# Substitutions in a minibinder against a DUF3795 protein

The target is a DUF3795 domain-containing protein from unclassified Chloroflexota, possibly a single domain of it: MTNKEQENLIAPCGLYCGACTIRLAGKRGDTKLLEQIAEVLTVQQGRPIKAEDLACEGCLSPGVVAIVCRDCALRACALEKGLKHCSQCSDSPCQQIIDFNNDGLPHHGEVLENIHRQQQTGVNAWVEEQERRWGCSHCSCVIDWYAAQCPDCGFALTAQFSPPQS

The starting binder has 72 residues: QARRFLEIKDPEARREFKKEINQALFQHIDKLRQGGLENMPDEFFEEVRRIVKKYLGEDADREEILALLKAL

Here is the predicted structure of the unmutated complex.
Amino acid sequence: MTNKEQENLIAPCGLYCGACTIRLAGKRGDTKLLEQIAEVLTVQQGRPIKAEDLACEGCLSPGVVAIVCRDCALRACALEKGLKHCSQCSDSPCQQIIDFNNDGLPHHGEVLENIHRQQQTGVNAWVEEQERRWGCSHCSCVIDWYAAQCPDCGFALTAQFSPPQS
Amino acid sequence: QARRFLEIKDPEARREFKKEINQALFQHIDKLRQGGLENMPDEFFEEVRRIVKKYLGEDADREEILALLKAL
């Protein structure tokens, strides 16, 4: 995988698209999971979100991008500034990314740490770390953020996120 | 019922309400992924009931909670 391809696996906000539940559900044709994701996103977004709006090749892909990414203010801000990633922004961390980090979604709770680590290691080394983290330990299958079982071998997976403190 | 939840006027309180709803949803992510919102365990509905009472002063039953979550 080229350095440019690796950079496009990072969302502007610092999330890793390689393990994104939306992207992988679409890639695998898991329509039931996409419908459940749409249900959650309808709650989160305060508007109807349908499974057919969730096809996604990654937030920085020139191809199909899910509606929640197309409408994402963090993505819009980075693109307007001519940046790929918030890790490149001189105003980082801004209040918008802090609020995103703290919105109660477990994978969002890592974005401040992700940005910091990307600044320390460079984004290409950071992607290599994510590829190791989001691989099934029993087989080579990529696992998504919230998988309880490997989709290929069925091996039980350990939860990757601590529950947020209320 | 859903209109009442849209009436949290304080932006900070509205953000904290949504944060607590997100936390409750993802505490039960495996059940959500298996069966969707309608098949969440009683534990989830009890937690959301507490959150609704905390921010809106209302007791909500299961059907009212589902209507809220689908309209939010």

The site spans helical target residues such as L33, Q36, E39, V40 and V43, and loop residues such as D103, L105, D144, Y146 and P164. The binder meets it mainly through helix 1, with help from the following loop and the end of the chain.

All structures and binding effects here are model predictions, and experiments might show otherwise. Each step makes substitutions in the template, the best design so far, and is compared with it.

## Step 1: K19R + L37Y

Problem: What does K19R + L37Y, in helix 1 and the following loop, do?

Solution: It brings a large predicted loss, and the template stays. Binder K19 lies against target N102 and D103, while binder L37 touches target E39 and hydrogen-bonds to it through the backbone. The variant has no reliable binding pose, and neither substitution can be singled out.

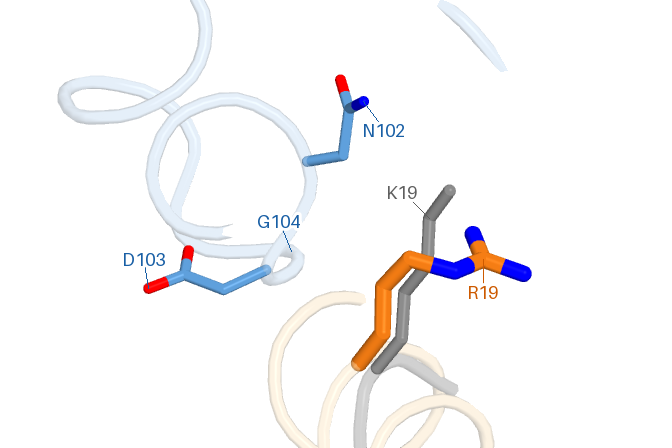
K19R near target N102, D103 and G104, with the old side chain gray, the new one orange and target residues blue. In every panel, a dashed line is a polar contact in that particular model; the text goes by what most predictions agree on, which may be fewer bonds.

## Step 2: L37Y

Problem: How does L37Y fare alone?

Solution: Predicted affinity is lower, so it is dropped. Tyrosine still touches target E39, but the backbone hydrogen bond disappears, and binder F26 loses contact with target V40. The bulky ring may displace the loop.

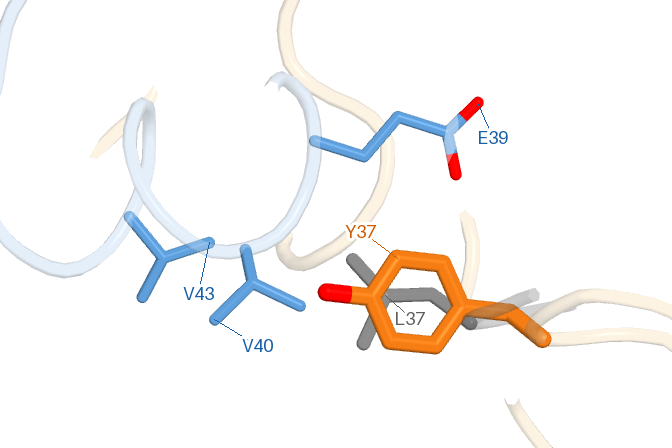
L37Y beside target E39, V40 and V43.

## Step 3: G36A

Problem: What follows from adding a methyl group to the binder's loop with G36A?

Solution: The substitution is computed to be unfavorable and is not kept. Glycine grazes target Q36 and E39, and alanine only E39. So small a difference explains little, though the loop may benefit from glycine's backbone freedom.

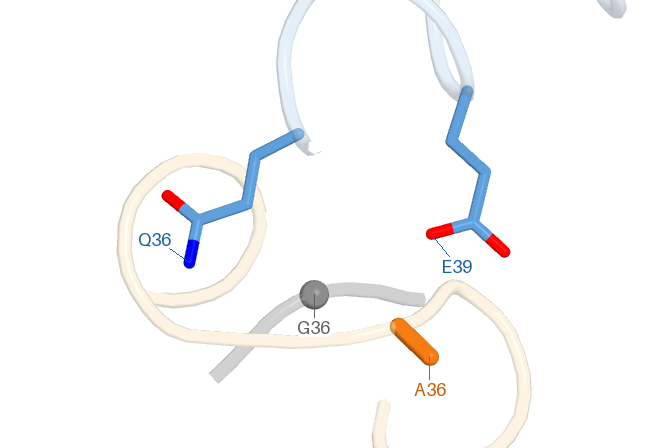
G36A near target Q36 and E39.

## Step 4: K70N

Problem: How does K70N in helix 3 affect the design?

Solution: The result is a predicted loss, leaving the template unchanged. Lysine brushes target E39 and T42, whereas asparagine reaches only T42. Binder K19 also loses its packing against target N102. A long, positive side chain may suit the neighborhood of the acidic E39.

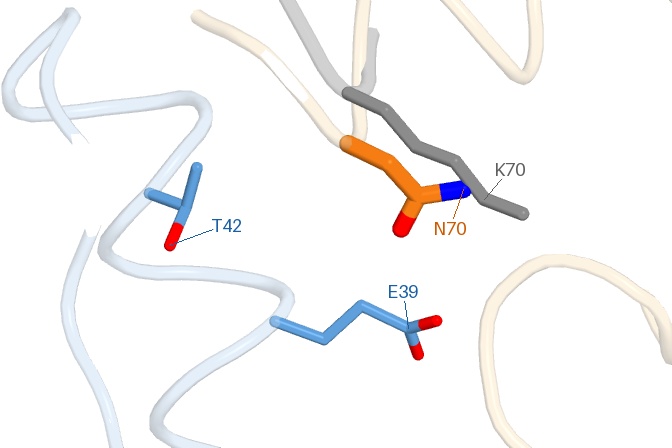
K70N near target E39 and T42.

## Step 5: Q27R

Problem: What does Q27R in helix 1 do?

Solution: Predicted affinity is higher, and Q27R enters the template. Glutamine makes no lasting contact, but arginine hydrogen-bonds to the backbone of target P164 and rests against S166, probably thanks to its longer reach. Binder K19 also gains a hydrogen bond to the target's N102 backbone, and binder F26 now touches target P164.

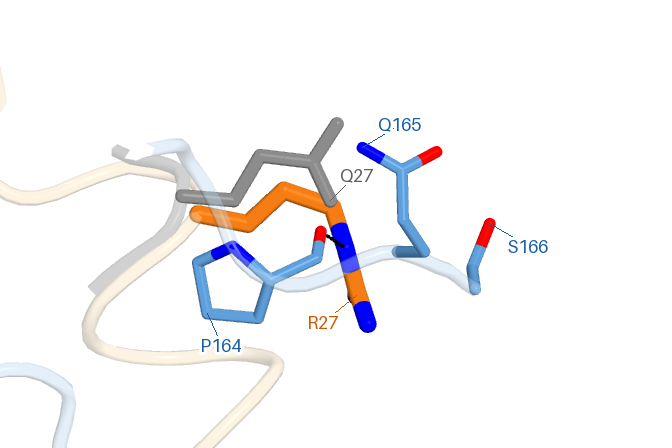
Q27R beside target P164, Q165 and S166.

## Step 6: F26Y + G36N

Problem: What happens with F26Y + G36N, in helix 1 and the loop?

Solution: Predicted affinity is about the same, so the template stands. Tyrosine keeps the ring's contacts with target L105, P106, Y146 and P164 but loses V40. Binder N36 only skims target E39, while binder G35 gains a backbone hydrogen bond to target Q36. These changes may offset each other.

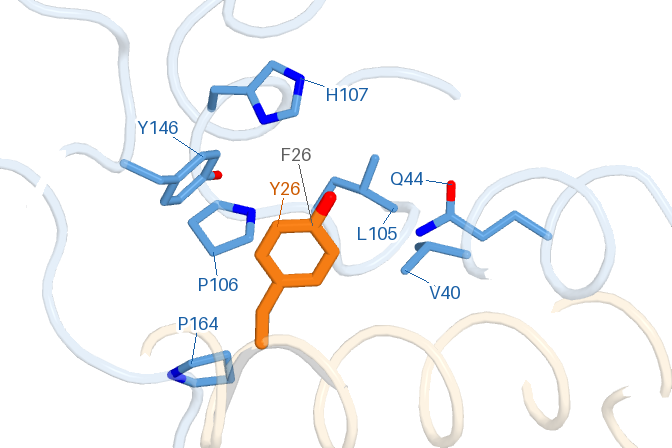
F26Y among target V40, L105, P106, Y146 and P164.

## Step 7: N22R

Problem: How does N22R in helix 1 fare?

Solution: It is computed to be strongly unfavorable and is discarded. Asparagine hydrogen-bonds to the backbone of target D103 and fits against G104 and L105. With arginine, no dependable pose emerges, suggesting that this close approach to the target's loop needs a short side chain.

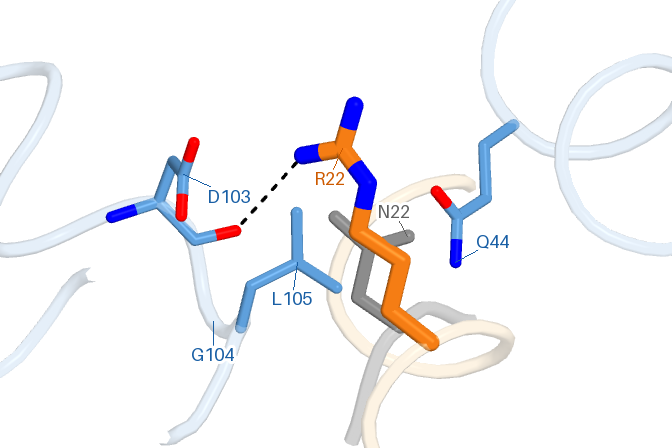
N22R near target Q44, D103, G104 and L105.

## Step 8: Q23M + L37M

Problem: What comes of placing methionines in helix 1 and the loop with Q23M + L37M?

Solution: The pair gives a predicted loss and is not adopted. Binder Q23 touches target P164, and M23 adds G104, Q165 and S166. Binder M37 preserves leucine's packing and backbone hydrogen bond with target E39. These contacts explain neither the loss nor which substitution causes it.

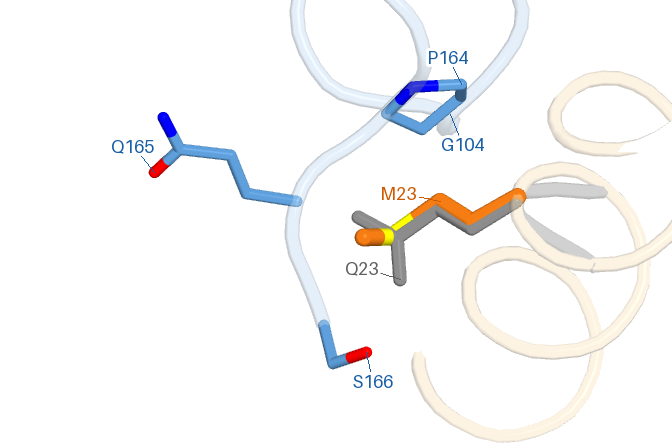
Q23M beside target G104, P164, Q165 and S166.

## Step 9: F26W + L37Y

Problem: What is the effect of the larger aromatic side chains in F26W + L37Y?

Solution: Predicted affinity is far lower, and the template is retained. Binder F26's nonpolar contacts and L37's hold on target E39 give way to an uncertain pose. Tryptophan may crowd the space around target L105, P106 and Y146, but L37Y is already unfavorable alone, so tryptophan's share is unknown.

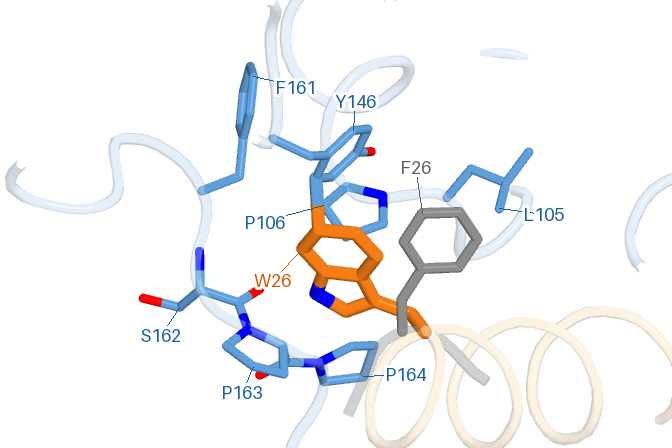
F26W among target L105, P106, Y146 and P164.

## Step 10: R4A

Problem: What does R4A, near the binder's N-terminus, change?

Solution: It is computed to be roughly neutral and is not carried forward. Neither arginine nor alanine touches the target consistently, which probably explains why the charge is dispensable.

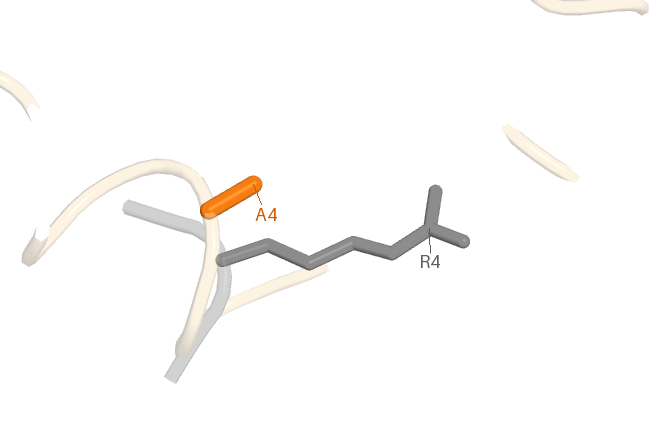
R4A, with no target residue close enough to draw.

## Step 11: Q23H + R27F

Problem: How does the template respond to Q23H + R27F in helix 1?

Solution: A large predicted loss rules the pair out. Binder Q23 and R27 both contact target P164, and the variant cannot be placed reliably. Phenylalanine cannot donate arginine's hydrogen bond to the target backbone, a plausible cause, though histidine may also contribute.

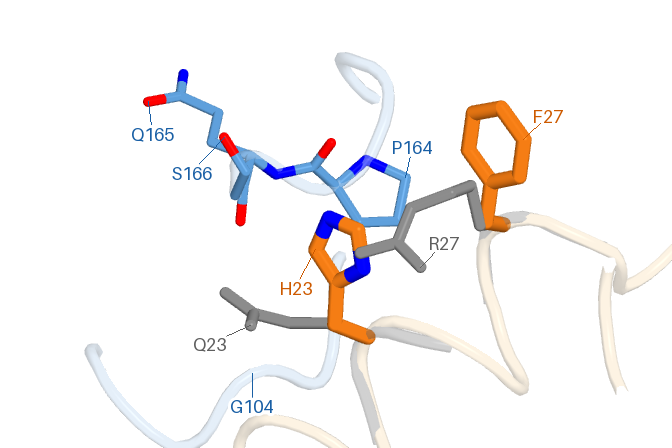
Q23H + R27F near target G104, P164, Q165 and S166.

## Step 12: K19D

Problem: What does reversing a charge in helix 1 with K19D do?

Solution: Predicted affinity falls sharply, so lysine stays. It hydrogen-bonds to the backbone of target N102 and lies against N102 and D103, whereas the aspartate variant yields no trustworthy pose. Aspartate cannot donate that bond and probably repels the acidic D103.

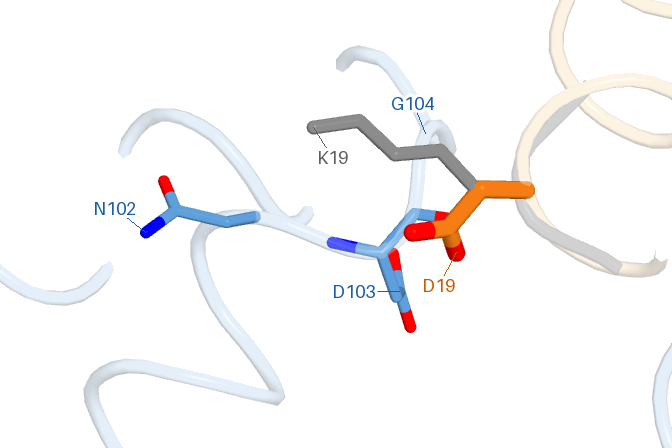
K19D, laid onto the template's pose, near target N102, D103 and G104.

## Step 13: G35K

Problem: How does G35K, at the end of helix 1, fare?

Solution: It is computed to be unfavorable, and glycine remains. Both residues only graze target Q36, while the distant binder L72 loses a backbone-to-backbone hydrogen bond with target R47. Glycine may help the helix turn into the loop, but the local contacts offer no explanation.

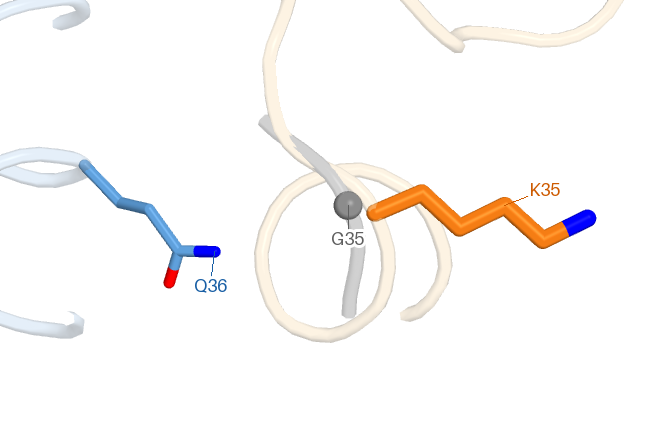
G35K near target Q36.

## Step 14: L72N

Problem: What follows from making the binder's last residue polar with L72N?

Solution: There is a predicted gain, and L72N joins the template. Leucine lies against target V43 and shares a backbone hydrogen bond with R47, while asparagine only brushes P48. Elsewhere, binder Q23 gains contact with target G104. The local losses do not explain the gain, though freeing the terminus might let helix 1 settle better.

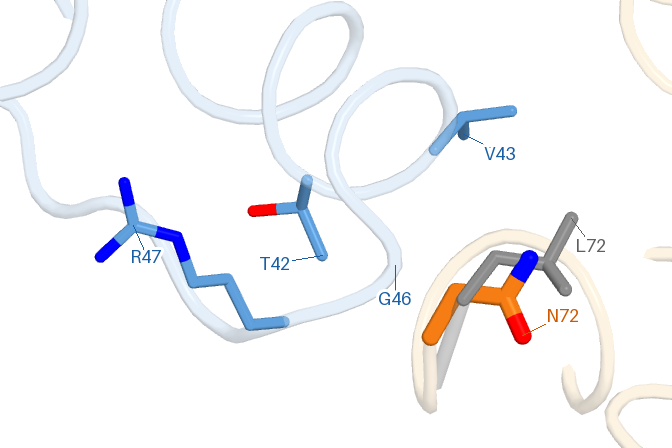
L72N near target T42, V43, G46 and R47.

## Step 15: L37Y + F45R

Problem: What does L37Y + F45R, in the loop and helix 2, do?

Solution: The pair is a large predicted loss and is set aside. The binder shifts, with Y37 leaving target E39 for L33 and Q36. Binder F5 and I21 find new contacts, but binder K19 loses target N102 and binder L25 loses target V43. Neither F45 nor R45 steadily touches the target. Arginine might disturb the binder's fold, but its effect is not isolated.

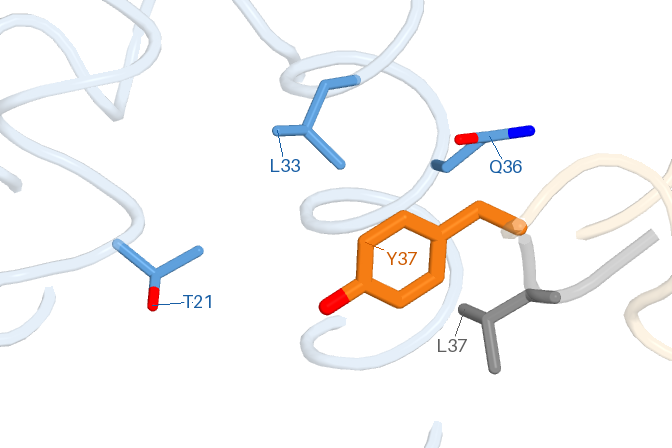
L37Y near target T21, L33 and Q36, with the old binder laid onto the new pose.

## Step 16: D30M

Problem: How does D30M in helix 1 affect the design?

Solution: It is computed to be highly unfavorable, so aspartate is kept. Aspartate just reaches target A148, whereas methionine presses against both A148 and Y146. The added contact does not account for the loss, though the longer side chain may crowd this spot.

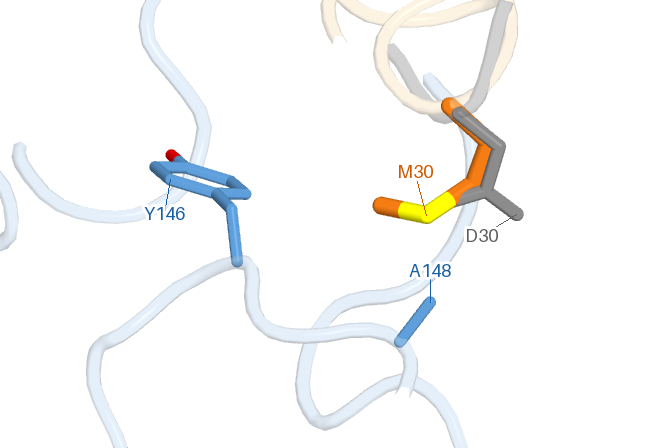
D30M beside target Y146 and A148.

## Step 17: L32V + K70R

Problem: What happens with the conservative pair L32V + K70R, in helices 1 and 3?

Solution: Predicted affinity is higher, and both enter the template. Valine keeps leucine's contact with target V40, and arginine, like lysine, skims target E39 and T42. New packing appears elsewhere: binder L25 against target V40, binder R33 against target Y146, and binder A71 against target R47. The pair may allow a closer fit, but neither substitution can be credited alone.

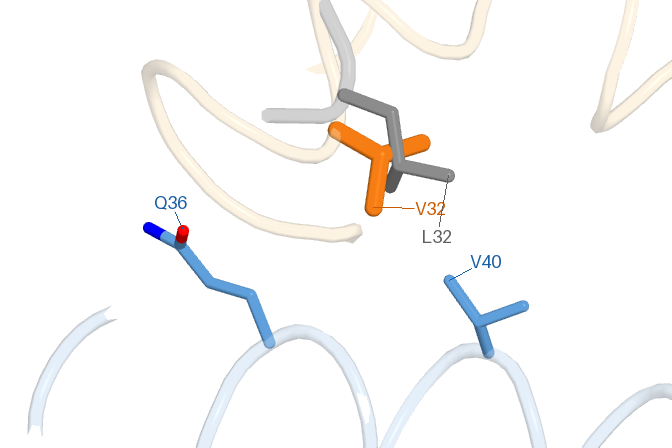
L32V beside target Q36 and V40.

## Step 18: L37Y

Problem: How does L37Y fare in the updated template?

Solution: The predicted loss is large, and leucine stays. The binder shifts as Y37 abandons target E39 for a backbone hydrogen bond to Q36. Binder N22 and L25 reach target Q44, but binder K19 loses its bond to target N102, and binder L25 and F26 lose target V43 and V40, respectively. As in step 2, the ring seems to disrupt the loop's hold on E39.

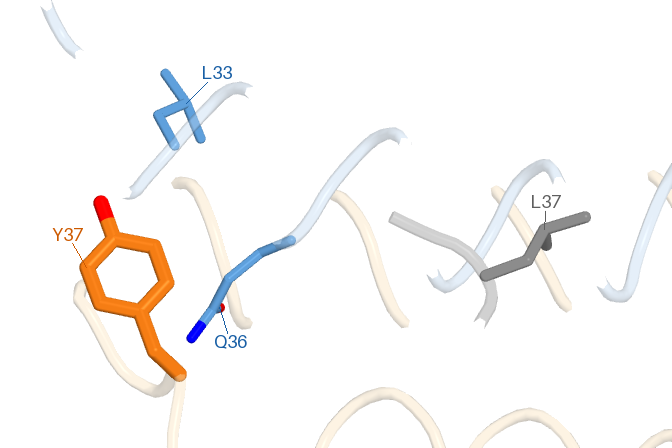
L37Y near target L33 and Q36, with the old binder laid onto the new pose.

## What this target wants from a binder

The best design carries Q27R + L32V + K70R + L72N, with a confidently modelled interface and far higher predicted affinity than the start: QARRFLEIKDPEARREFKKEINQALFRHIDKVRQGGLENMPDEFFEEVRRIVKKYLGEDADREEILALLRAN

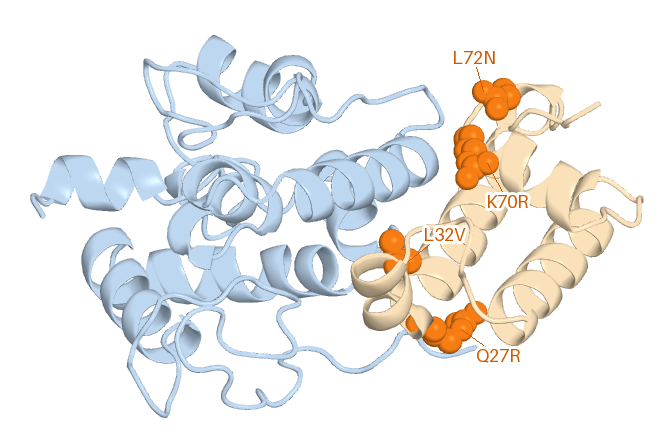
The final complex, with the target pale blue, the binder pale orange and the substituted side chains as orange spheres.

The predictions favor a nonpolar center on helix 1. Binder F26 sits among target V40, L105, P106, Y146 and P164, supported by binder L25, I29 and V32. Tyrosine at 26 appears tolerable, at least alongside G36N.

Around that center, they favor side chains that hydrogen-bond to the target's backbone: binder K19 to N102, the short N22 to D103, and the long R27 to P164 and Q165. Binder R33 bonds to the target's Y146 backbone and forms a salt bridge with D144.

At the edges, the predictions favor binder L37 holding target E39, glycines at 35 and 36, a positive residue at 70, and asparagine over leucine at 72. Binder L69 packs against target V43, and binder A71 against target R47 and P48.

They argue against an acid at binder position 19, arginine at 22, methionine at 30 and tyrosine at 37. Extra contacts alone do not ensure a predicted gain.